# Mutating a nanobody against the sulfur carrier protein ThiS

The target was ThiS from Bacillota: MVVEVRLYATLRRYTPTRPNGVITVEVPAGITVLDLVKKIEVDPTEIHLIMINGIGCELEKIICDGDRVGLFPPVGGG

The starting nanobody: EVQLLESGGGLVQAGDSLRLSCAASGRIFKEFAMGWFRQAPGKEREFVAAIDRFEGTTYYADSVKGRFTISRDNAKNTVYLQMNSLKPEDTAIYYCAAKLGINLRLIRRAERYDYWGQGTQVTVSS

Structure prediction before any mutation:
């Protein structure tokens, strides 16, 4: 299945040449957000908020084909 | 799912050039970092070269730097390895691989690549 991932704020350092922080990934069907995060090699401890299609969810949420996954870090105190 | 097929291997003499190609299936080829690895008889698989998905930043093993050039054509879903000034020690099976993960510090690590081709033999005689 194909999923769009948008990285916000400090997480955009993983994609420094992508000014919008968006990547598209092909992954097996039936995986969770946590599985996706591990697959793309983002440290799960850096993620505070997850949204799928604009709706907040937990790392255990199962992802569907065509989903838009937003990953947000903790609010950084400089 | 992604399938990778290497071609262009063969038997050549030292000093010759070869160009390897790796054709990829799949809709999102441009979203993968692509790499070449090689394995000589009795040795572990080793990193040769890689090219990032975004600006095409390239990475090379020290043993091939200046002789080999990796490139990609996203319109043709193909990655290339131009191998110049070949030496007998370049003799190996060459594997194309695709990496989904975005941590470029891991681009040289074979265990971090998600899809692999079957390999193509390159033999360089003296």
């Amino acid at each position: 299945m194909v999923v769009e991932v948008r990285l916000y704020a400090t997480l955009r350092r993983y994609t420094p040449t992508r000014p919008n922080g968006v990547i598209t990934v092909e992954v097996p069907a039936g995986i969770t957000v946590l599985d996706l995060v591990k697959k793309i090699e983002v440290d799960p401890t850096e993620i505070h908020l997850i949204m799928i299609n604009g709706i907040g969810c937990e790392l255990e949420k199962i992802i569907c084909d065509g989903d838009r996954v937003g990953l947000f870090p903790p609010v950084g105190g400089g | 799912e992604v399938q990778l097929l290497e071609s262009g291997g063969g038997l050549v003499q030292a000093g010759d050039s070869l160009r390897l190609s790796c054709a990829a299936s799949g809709r999102i080829f441009k979203e993968f970092a692509m790499g070449w690895f090689r394995q000589a008889p009795g040795k572990e698989r080793e990193f040769v070269a890689a090219i990032d998905r975004f600006e095409g930043t390239t990475y090379y093993a020290d043993s091939v730097k200046g002789r080999f050039t990796i490139s990609r054509d996203n319109a043709k879903n193909t990655v290339y390895l131009q191998m110049n000034s070949l030496k007998p020690e370049d003799t190996a099976i060459y594997y194309c691989a695709a990496k989904l993960g975005i941590n470029l510090r891991l681009i040289r690590r074979a265990e971090r690549y998600d899809y692999w081709g079957q390999g193509t033999q390159v033999t360089v005689s003296s």

The target site combined helical residues (Tyr14, Lys39, Ile40), strand residues (Leu7, Ile23 to Glu26) and loops (Thr15 to Arg18, Glu41, Val42). Residues are numbered sequentially along each chain, without an antibody scheme.

All structures and binding effects described here were computed, and none was measured. Each mutant was made from the running best and compared with it, beginning with a nanobody that could not be placed reliably on ThiS.

## Lys30→Ser + Leu104→Val + Tyr115→Arg

This mutant was a better predicted binder and became the running best. Ser30 in CDR1 grazed the target's Arg18, while Val104 and Arg115 in CDR3 made no consistent contact. Removing a lysine near an arginine may have eased repulsion, but the three mutations could not be judged separately.

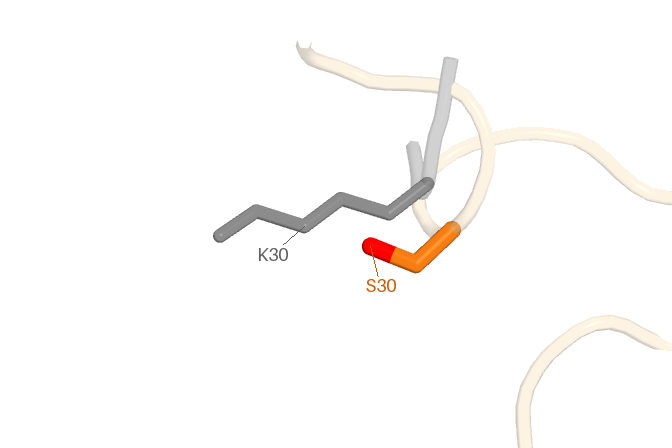
Lys30→Ser, with no target residue near enough to draw; close-ups show old side chains in gray, new ones in orange and target residues in blue. Dashes in these pictures mark polar contacts in a single prediction; the text follows the consensus of the predictions, so the two can differ.

## Glu31→Leu

The modelled interaction got weaker. Glu31 in CDR1 had formed a salt bridge with the target's Arg18 and rested against Thr24; with leucine, the complex had no dependable arrangement. Leucine can pack but cannot pair with arginine, so the acid probably mattered.

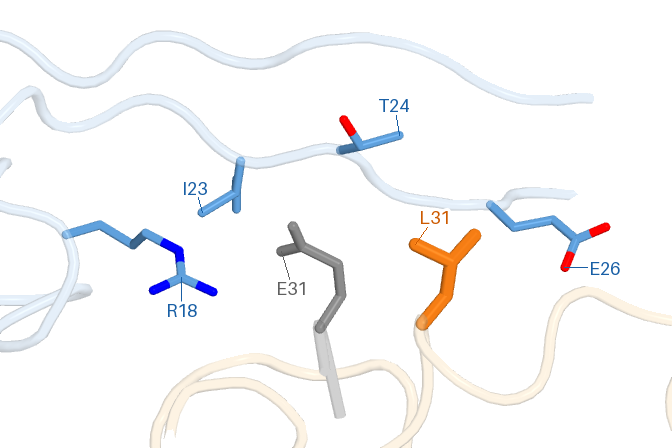
Glu31→Leu beside target Arg18, Ile23, Thr24 and Glu26.

## Ile28→Leu + Arg115→Pro

The ranking was essentially unchanged, and the running best stayed. Leu28 in CDR1 lay against the target's Thr24 and Glu26 as isoleucine had, suggesting that either shape fitted. Neither residue at CDR3 position 115 held a steady contact, although neighbouring Asp114 lost its salt bridge to the target's Lys39.

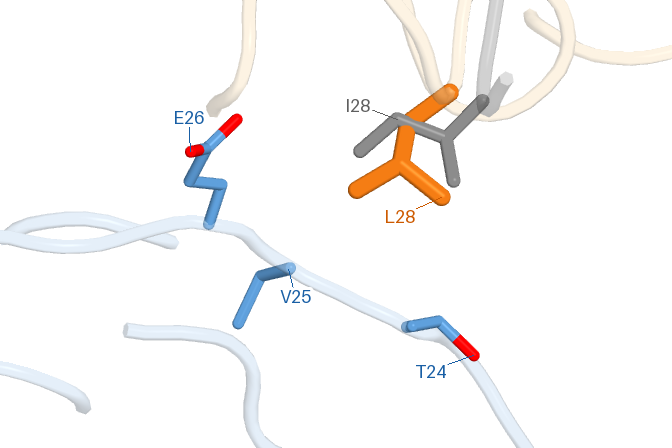
Ile28→Leu beside target Thr24, Val25 and Glu26.

## Phe54→Asn + Gly101→Glu

This pair ranked far worse, with no reliable binding geometry. Phe54 in CDR2 had leaned on the target's Thr15 and Arg18, and Gly101 in CDR3 had skimmed Lys39, Ile40 and Glu41. Asparagine gave up a broad aromatic face, while glutamate added bulk and charge near a target acid. Either could have been responsible.

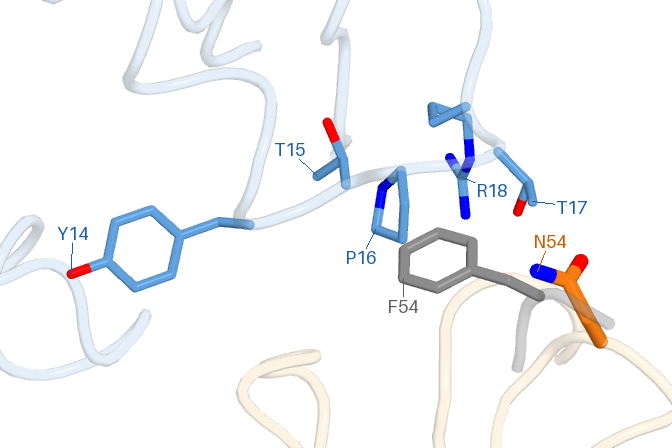
Phe54→Asn laid onto the earlier design's pose, with target Tyr14 to Arg18.

## Ser30→Arg + Leu106→His

The mutant was expected to be a weaker binder, and its placement became uncertain. Arg30 brought positive charge back to where serine had brushed the target's Arg18. In CDR3, polar histidine replaced a leucine that had lain against the target's Glu41. Repulsion and poorer packing were both plausible causes.

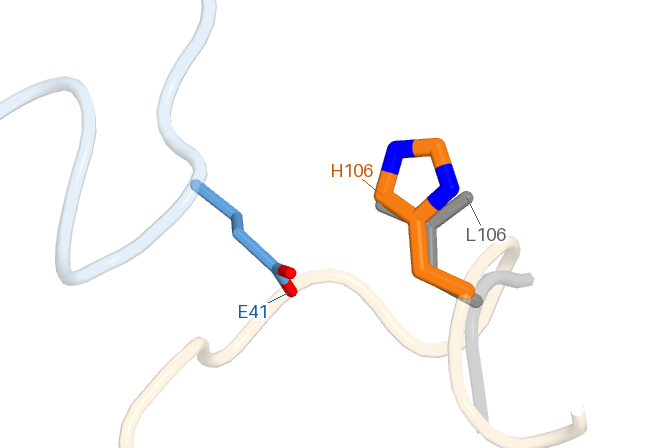
Leu106→His beside target Glu41.

## Ile102→Leu + Leu106→Phe

The modelled interaction became much stronger, and both CDR3 mutations were carried forward. Residue 102 kept its backbone-to-backbone hydrogen bond with the target's Ile40 and its packing against Tyr14 and Ile23, but leucine touched Ile40 where isoleucine had touched Val42. Phe106 covered the target's Glu41, as leucine had.

Elsewhere, the binder's Ser30 and Arg53 gained backbone hydrogen bonds to the target's Arg18, and Glu31 met the target's Ile23. A better hydrophobic fit may have reseated the other loops, though this mutant alone could not apportion the credit.

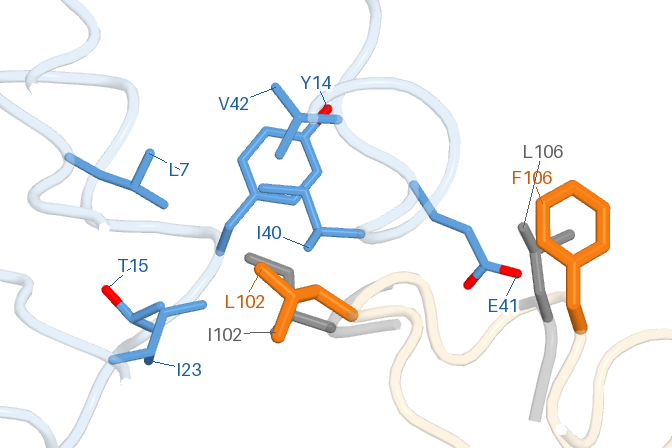
Ile102→Leu + Leu106→Phe among target Tyr14, Ile23, Ile40, Glu41 and Val42.

## Leu102→Val + Arg112→His

This was a much poorer predicted binder, lacking a credible pose. Valine shortened the side chain that had reached the target's Tyr14, Ile23 and Ile40. Arg112 in CDR3 had formed a salt bridge with the target's Glu41, which a shorter, mostly neutral histidine would struggle to maintain. The two effects were confounded.

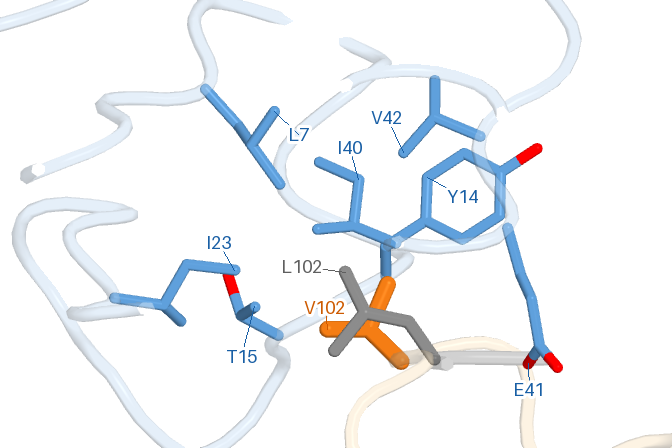
Leu102→Val among target Tyr14, Ile23, Ile40 and Val42.

## Ile28→Arg + Glu55→Leu + Arg112→Tyr

The triple mutant was far inferior by the score and could not be positioned with confidence. Ile28 had lain along the target's Thr24, Val25 and Glu26, whereas Glu55 in CDR2 had only grazed Thr17. Losing the compact hydrophobic residue at 28, or Arg112's charge pairing with the target's Glu41, seemed likelier to hurt than changing that marginal contact.

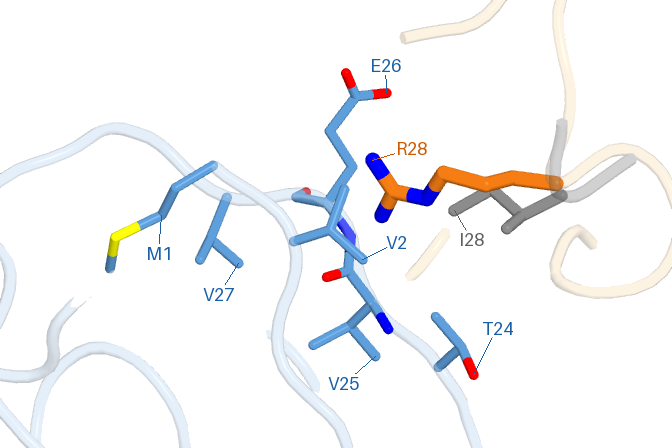
Ile28→Arg laid onto the earlier design's pose, with target Thr24 to Val27.

## Leu102→Ile

This reversion ranked worse. Isoleucine kept the backbone bond to the target's Ile40, but its side chain again met Val42 instead of Ile40. The binder's Phe54 gained contacts with the target's Thr17 and Ile23, and Asn103 with Tyr14. In CDR1, however, Ile28 came away from the target's Thr24 and Val25, and Glu31 from Ile23.

Because Phe106 remained, this isolated a benefit of leucine at 102. Isoleucine branches closer to the backbone, which may have shifted how the whole nanobody sat.

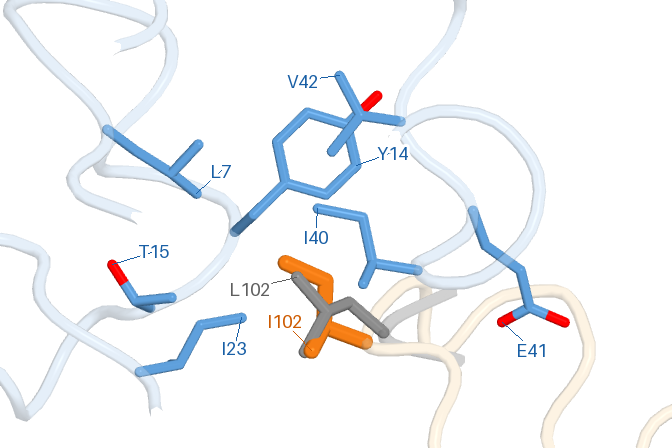
Leu102→Ile among target Tyr14, Ile23, Ile40 and Val42.

## Arg53→Lys + Phe106→Leu

Predicted binding weakened. Lys53 in CDR2 preserved the backbone hydrogen bond to the target's Arg18, and Leu106 still lay against Glu41. The losses came elsewhere: Ile28's packing on the target's Thr24, Glu31's hydrogen bond to that residue's backbone, and Phe54's contact with the target's Tyr14. The local contacts did not reveal which mutation was responsible.

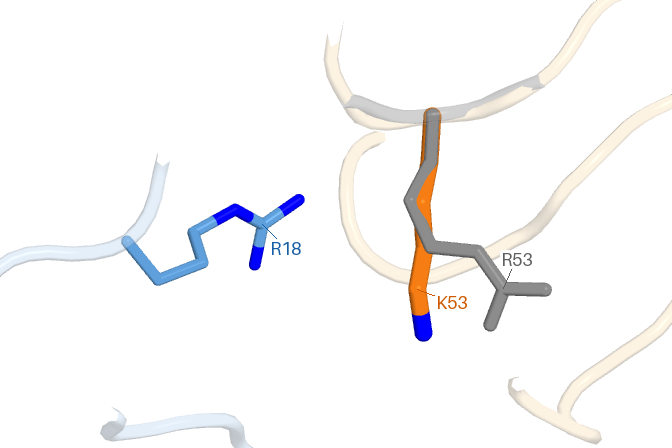
Arg53→Lys beside target Arg18.

## Leu102→Phe + Phe106→Tyr + Arg112→Gly

These three CDR3 mutations gave a far poorer predicted binder with no settled orientation. Phenylalanine may have been too bulky for the space among the target's Tyr14, Ile23 and Ile40. Tyr106 added a hydroxyl to the ring that had covered the target's Glu41, and Gly112 removed a salt-bridge partner of that same acid. No single cause could be assigned.

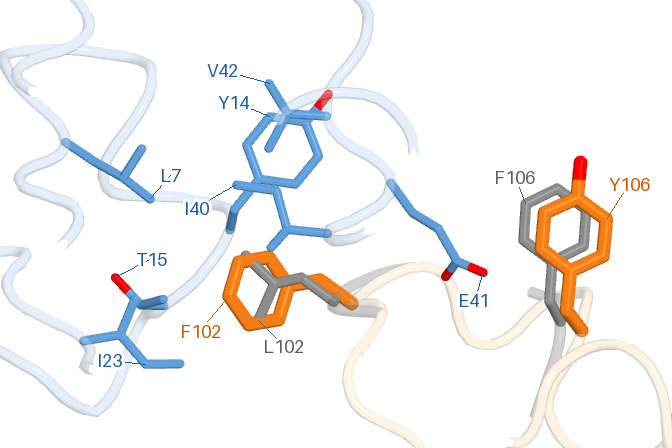
Leu102→Phe + Phe106→Tyr among target Tyr14, Ile23, Ile40 and Glu41.

## Leu100→Val

This mutant was expected to be a much stronger binder and became the running best. Val100 in CDR3 touched the target's Val25 and Lys39, just as leucine had, so the visible changes lay elsewhere. The binder's Arg115 gained a salt bridge to the target's Glu26, Phe32 packed against that glutamate, and Phe54 reached the target's Ile23.

In exchange, the binder's Glu1 and Arg53 lost backbone hydrogen bonds to the target's Glu26 and Arg18, respectively, and Ile28 left Val25. The smaller side chain perhaps let the surrounding loops settle more snugly.

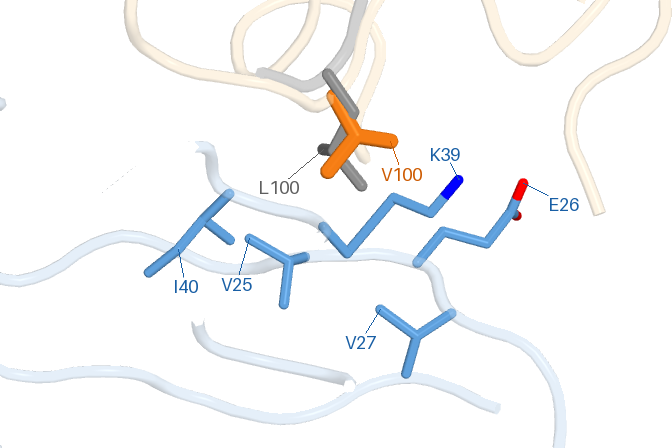
Leu100→Val beside target Val25, Glu26, Lys39 and Ile40.

## Phe54→Tyr + Lys99→Ser + Arg112→Lys

The modelled interaction weakened sharply, and the pose became unreliable. Phe54 had spanned the target's Thr15 to Arg18 and Ile23, where an added hydroxyl might fit poorly. Lys99 and Arg112 in CDR3 had both formed salt bridges with the target's Glu41. Serine removed one charge and lysine shortened the reach of the other, so any of the three could have contributed.

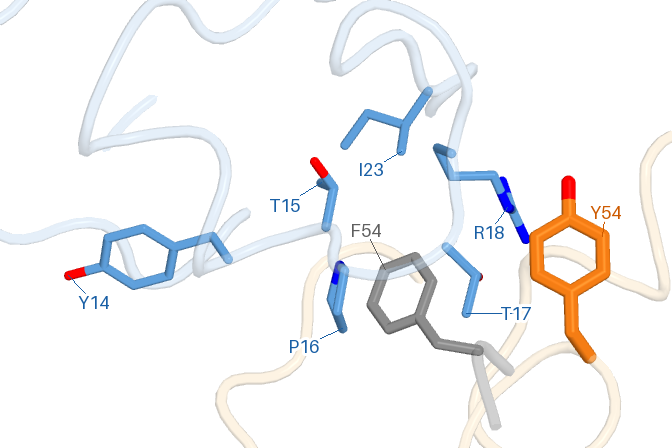
Phe54→Tyr laid onto the earlier design's pose, with target Tyr14 to Arg18 and Ile23.

## Glu31→Ile + Asp114→Lys

The pair ranked much worse and yielded no trustworthy complex. Both binder acids had formed salt bridges, Glu31 with the target's Arg18 and Asp114 with Lys39. Isoleucine removed the first pairing, and lysine probably turned the second into a repulsion.

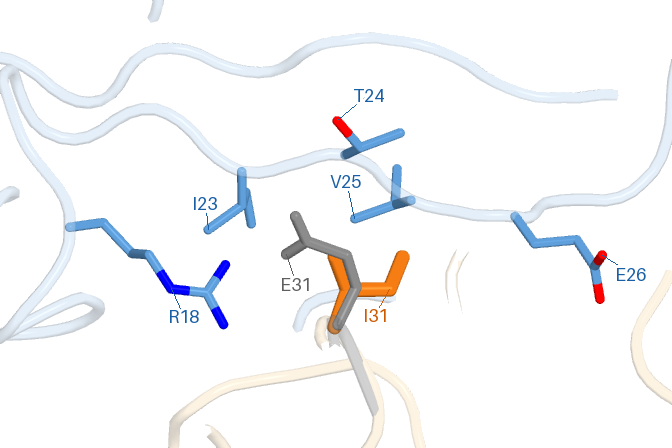
Glu31→Ile laid onto the earlier design's pose, with target Arg18 and Ile23 to Glu26.

## Phe32→Tyr + Asn103→Arg + Arg112→Lys

By the score this mutant was greatly inferior, and its position on ThiS was unresolved. Phe32 in CDR1 had rested on the target's Glu26. Asn103 in CDR3 had packed against the target's Glu41 and made a backbone hydrogen bond to it, while Arg112 supplied a salt bridge. Arg103 offered a complementary charge, but its bulk, the hydroxyl at 32 or the shorter Lys112 may have disturbed the fit.

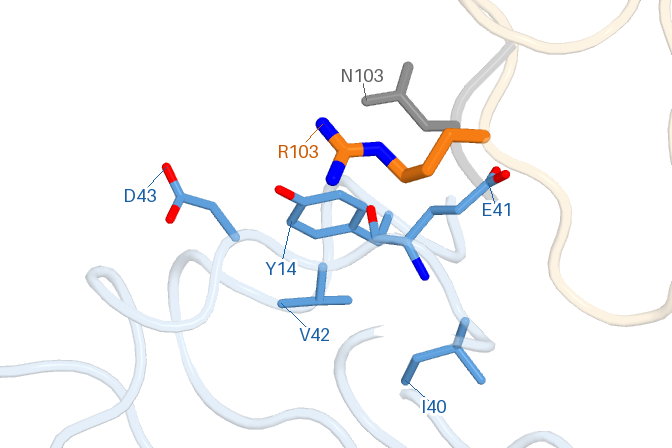
Asn103→Arg laid onto the earlier design's pose, with target Tyr14 and Ile40 to Asp43.

## Glu31→Ile + Phe106→Pro

Much weaker binding was predicted, with no convincing pose. Ile31 could not replace the salt bridge to the target's Arg18, consistent with the earlier leucine result. Proline also removed the ring lying over the target's Glu41 and may have distorted CDR3.

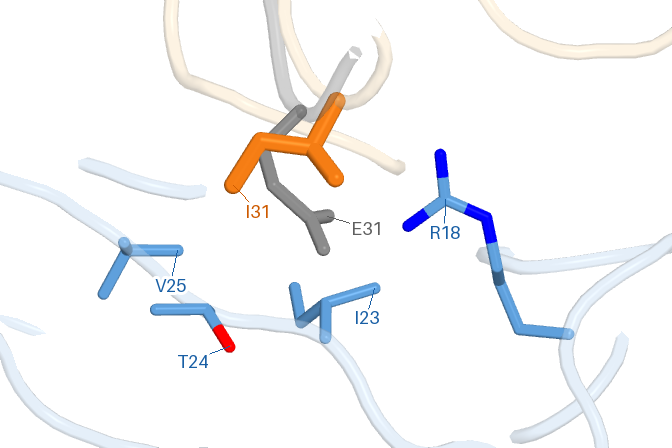
Glu31→Ile laid onto the earlier design's pose, with target Arg18 and Ile23 to Val25.

## Gly101→Ser

This single mutation ranked far worse and left the nanobody without a reliable placement. Gly101 had only skimmed the target's Lys39, Ile40 and Glu41, but it sat between two packing residues, Val100 and Leu102. There may have been no room for a side chain, or the loop may have needed a backbone shape that glycine adopts most easily. Either reading also fitted the earlier mutant containing Glu101.

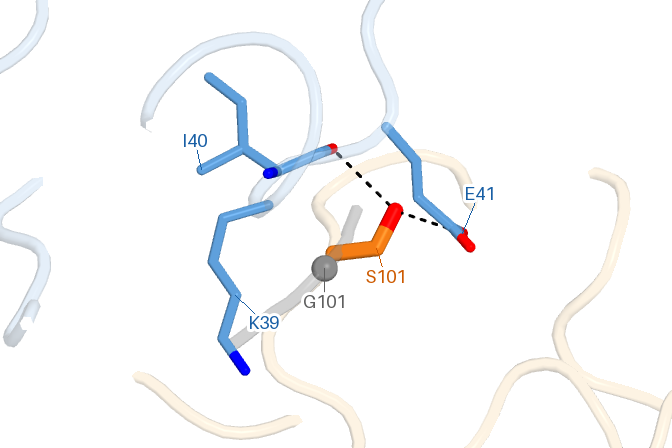
Gly101→Ser beside target Lys39, Ile40 and Glu41.

## What ThiS wants from a binder

The best design overall was the Leu100→Val mutant: EVQLLESGGGLVQAGDSLRLSCAASGRIFSEFAMGWFRQAPGKEREFVAAIDRFEGTTYYADSVKGRFTISRDNAKNTVYLQMNSLKPEDTAIYYCAAKVGLNVRFIRRAERYDRWGQGTQVTVSS

It carried Lys30→Ser + Leu100→Val + Ile102→Leu + Leu104→Val + Leu106→Phe + Tyr115→Arg, ranked far better than the start and had a confidently predicted interface.

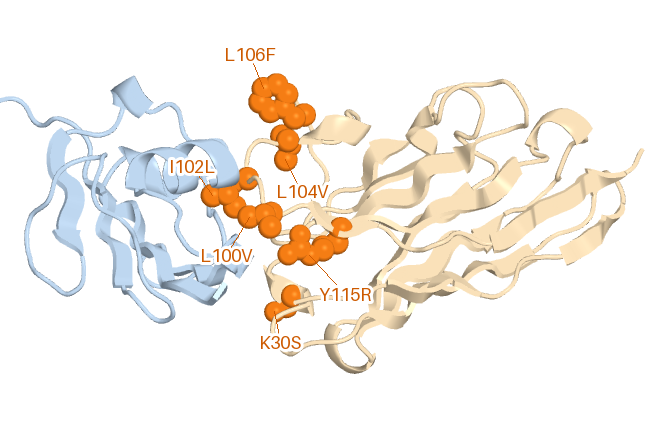
The final complex, with the target pale blue, the binder pale orange and side chains that differ from the start as orange spheres.

The predictions favor a precisely shaped CDR3 core, and single mutations supported each of its positions. They call for a compact valine at 100 against the target's Val25 and Lys39, and glycine at 101. At 102 they prefer leucine, nestled among the target's Tyr14, Ile23 and Ile40 and bonded through its backbone to Ile40.

Around that core they favor complementary charges. The best supported is the binder's Glu31 opposite the target's Arg18. The final model also paired Lys99 and Arg112 with the target's Glu41, Asp114 with Lys39, and Arg115 with Glu26, though none of these was mutated alone.

With similar caution, they favor phenylalanines at 54 over the target's Thr15 to Arg18 loop, at 32 against Glu26 and at 106 against Glu41. Position 28 appears to suit isoleucine or leucine along the target's strand, position 30 a small neutral residue near Arg18, and position 103 asparagine beside Glu41.

The clearest things to avoid, by these predictions, are a side chain at 101, the larger leucine at 100, branching next to the backbone at 102 and a hydrophobic residue at 31. Every mutant that replaced Arg112 also ranked far worse, although each carried other mutations.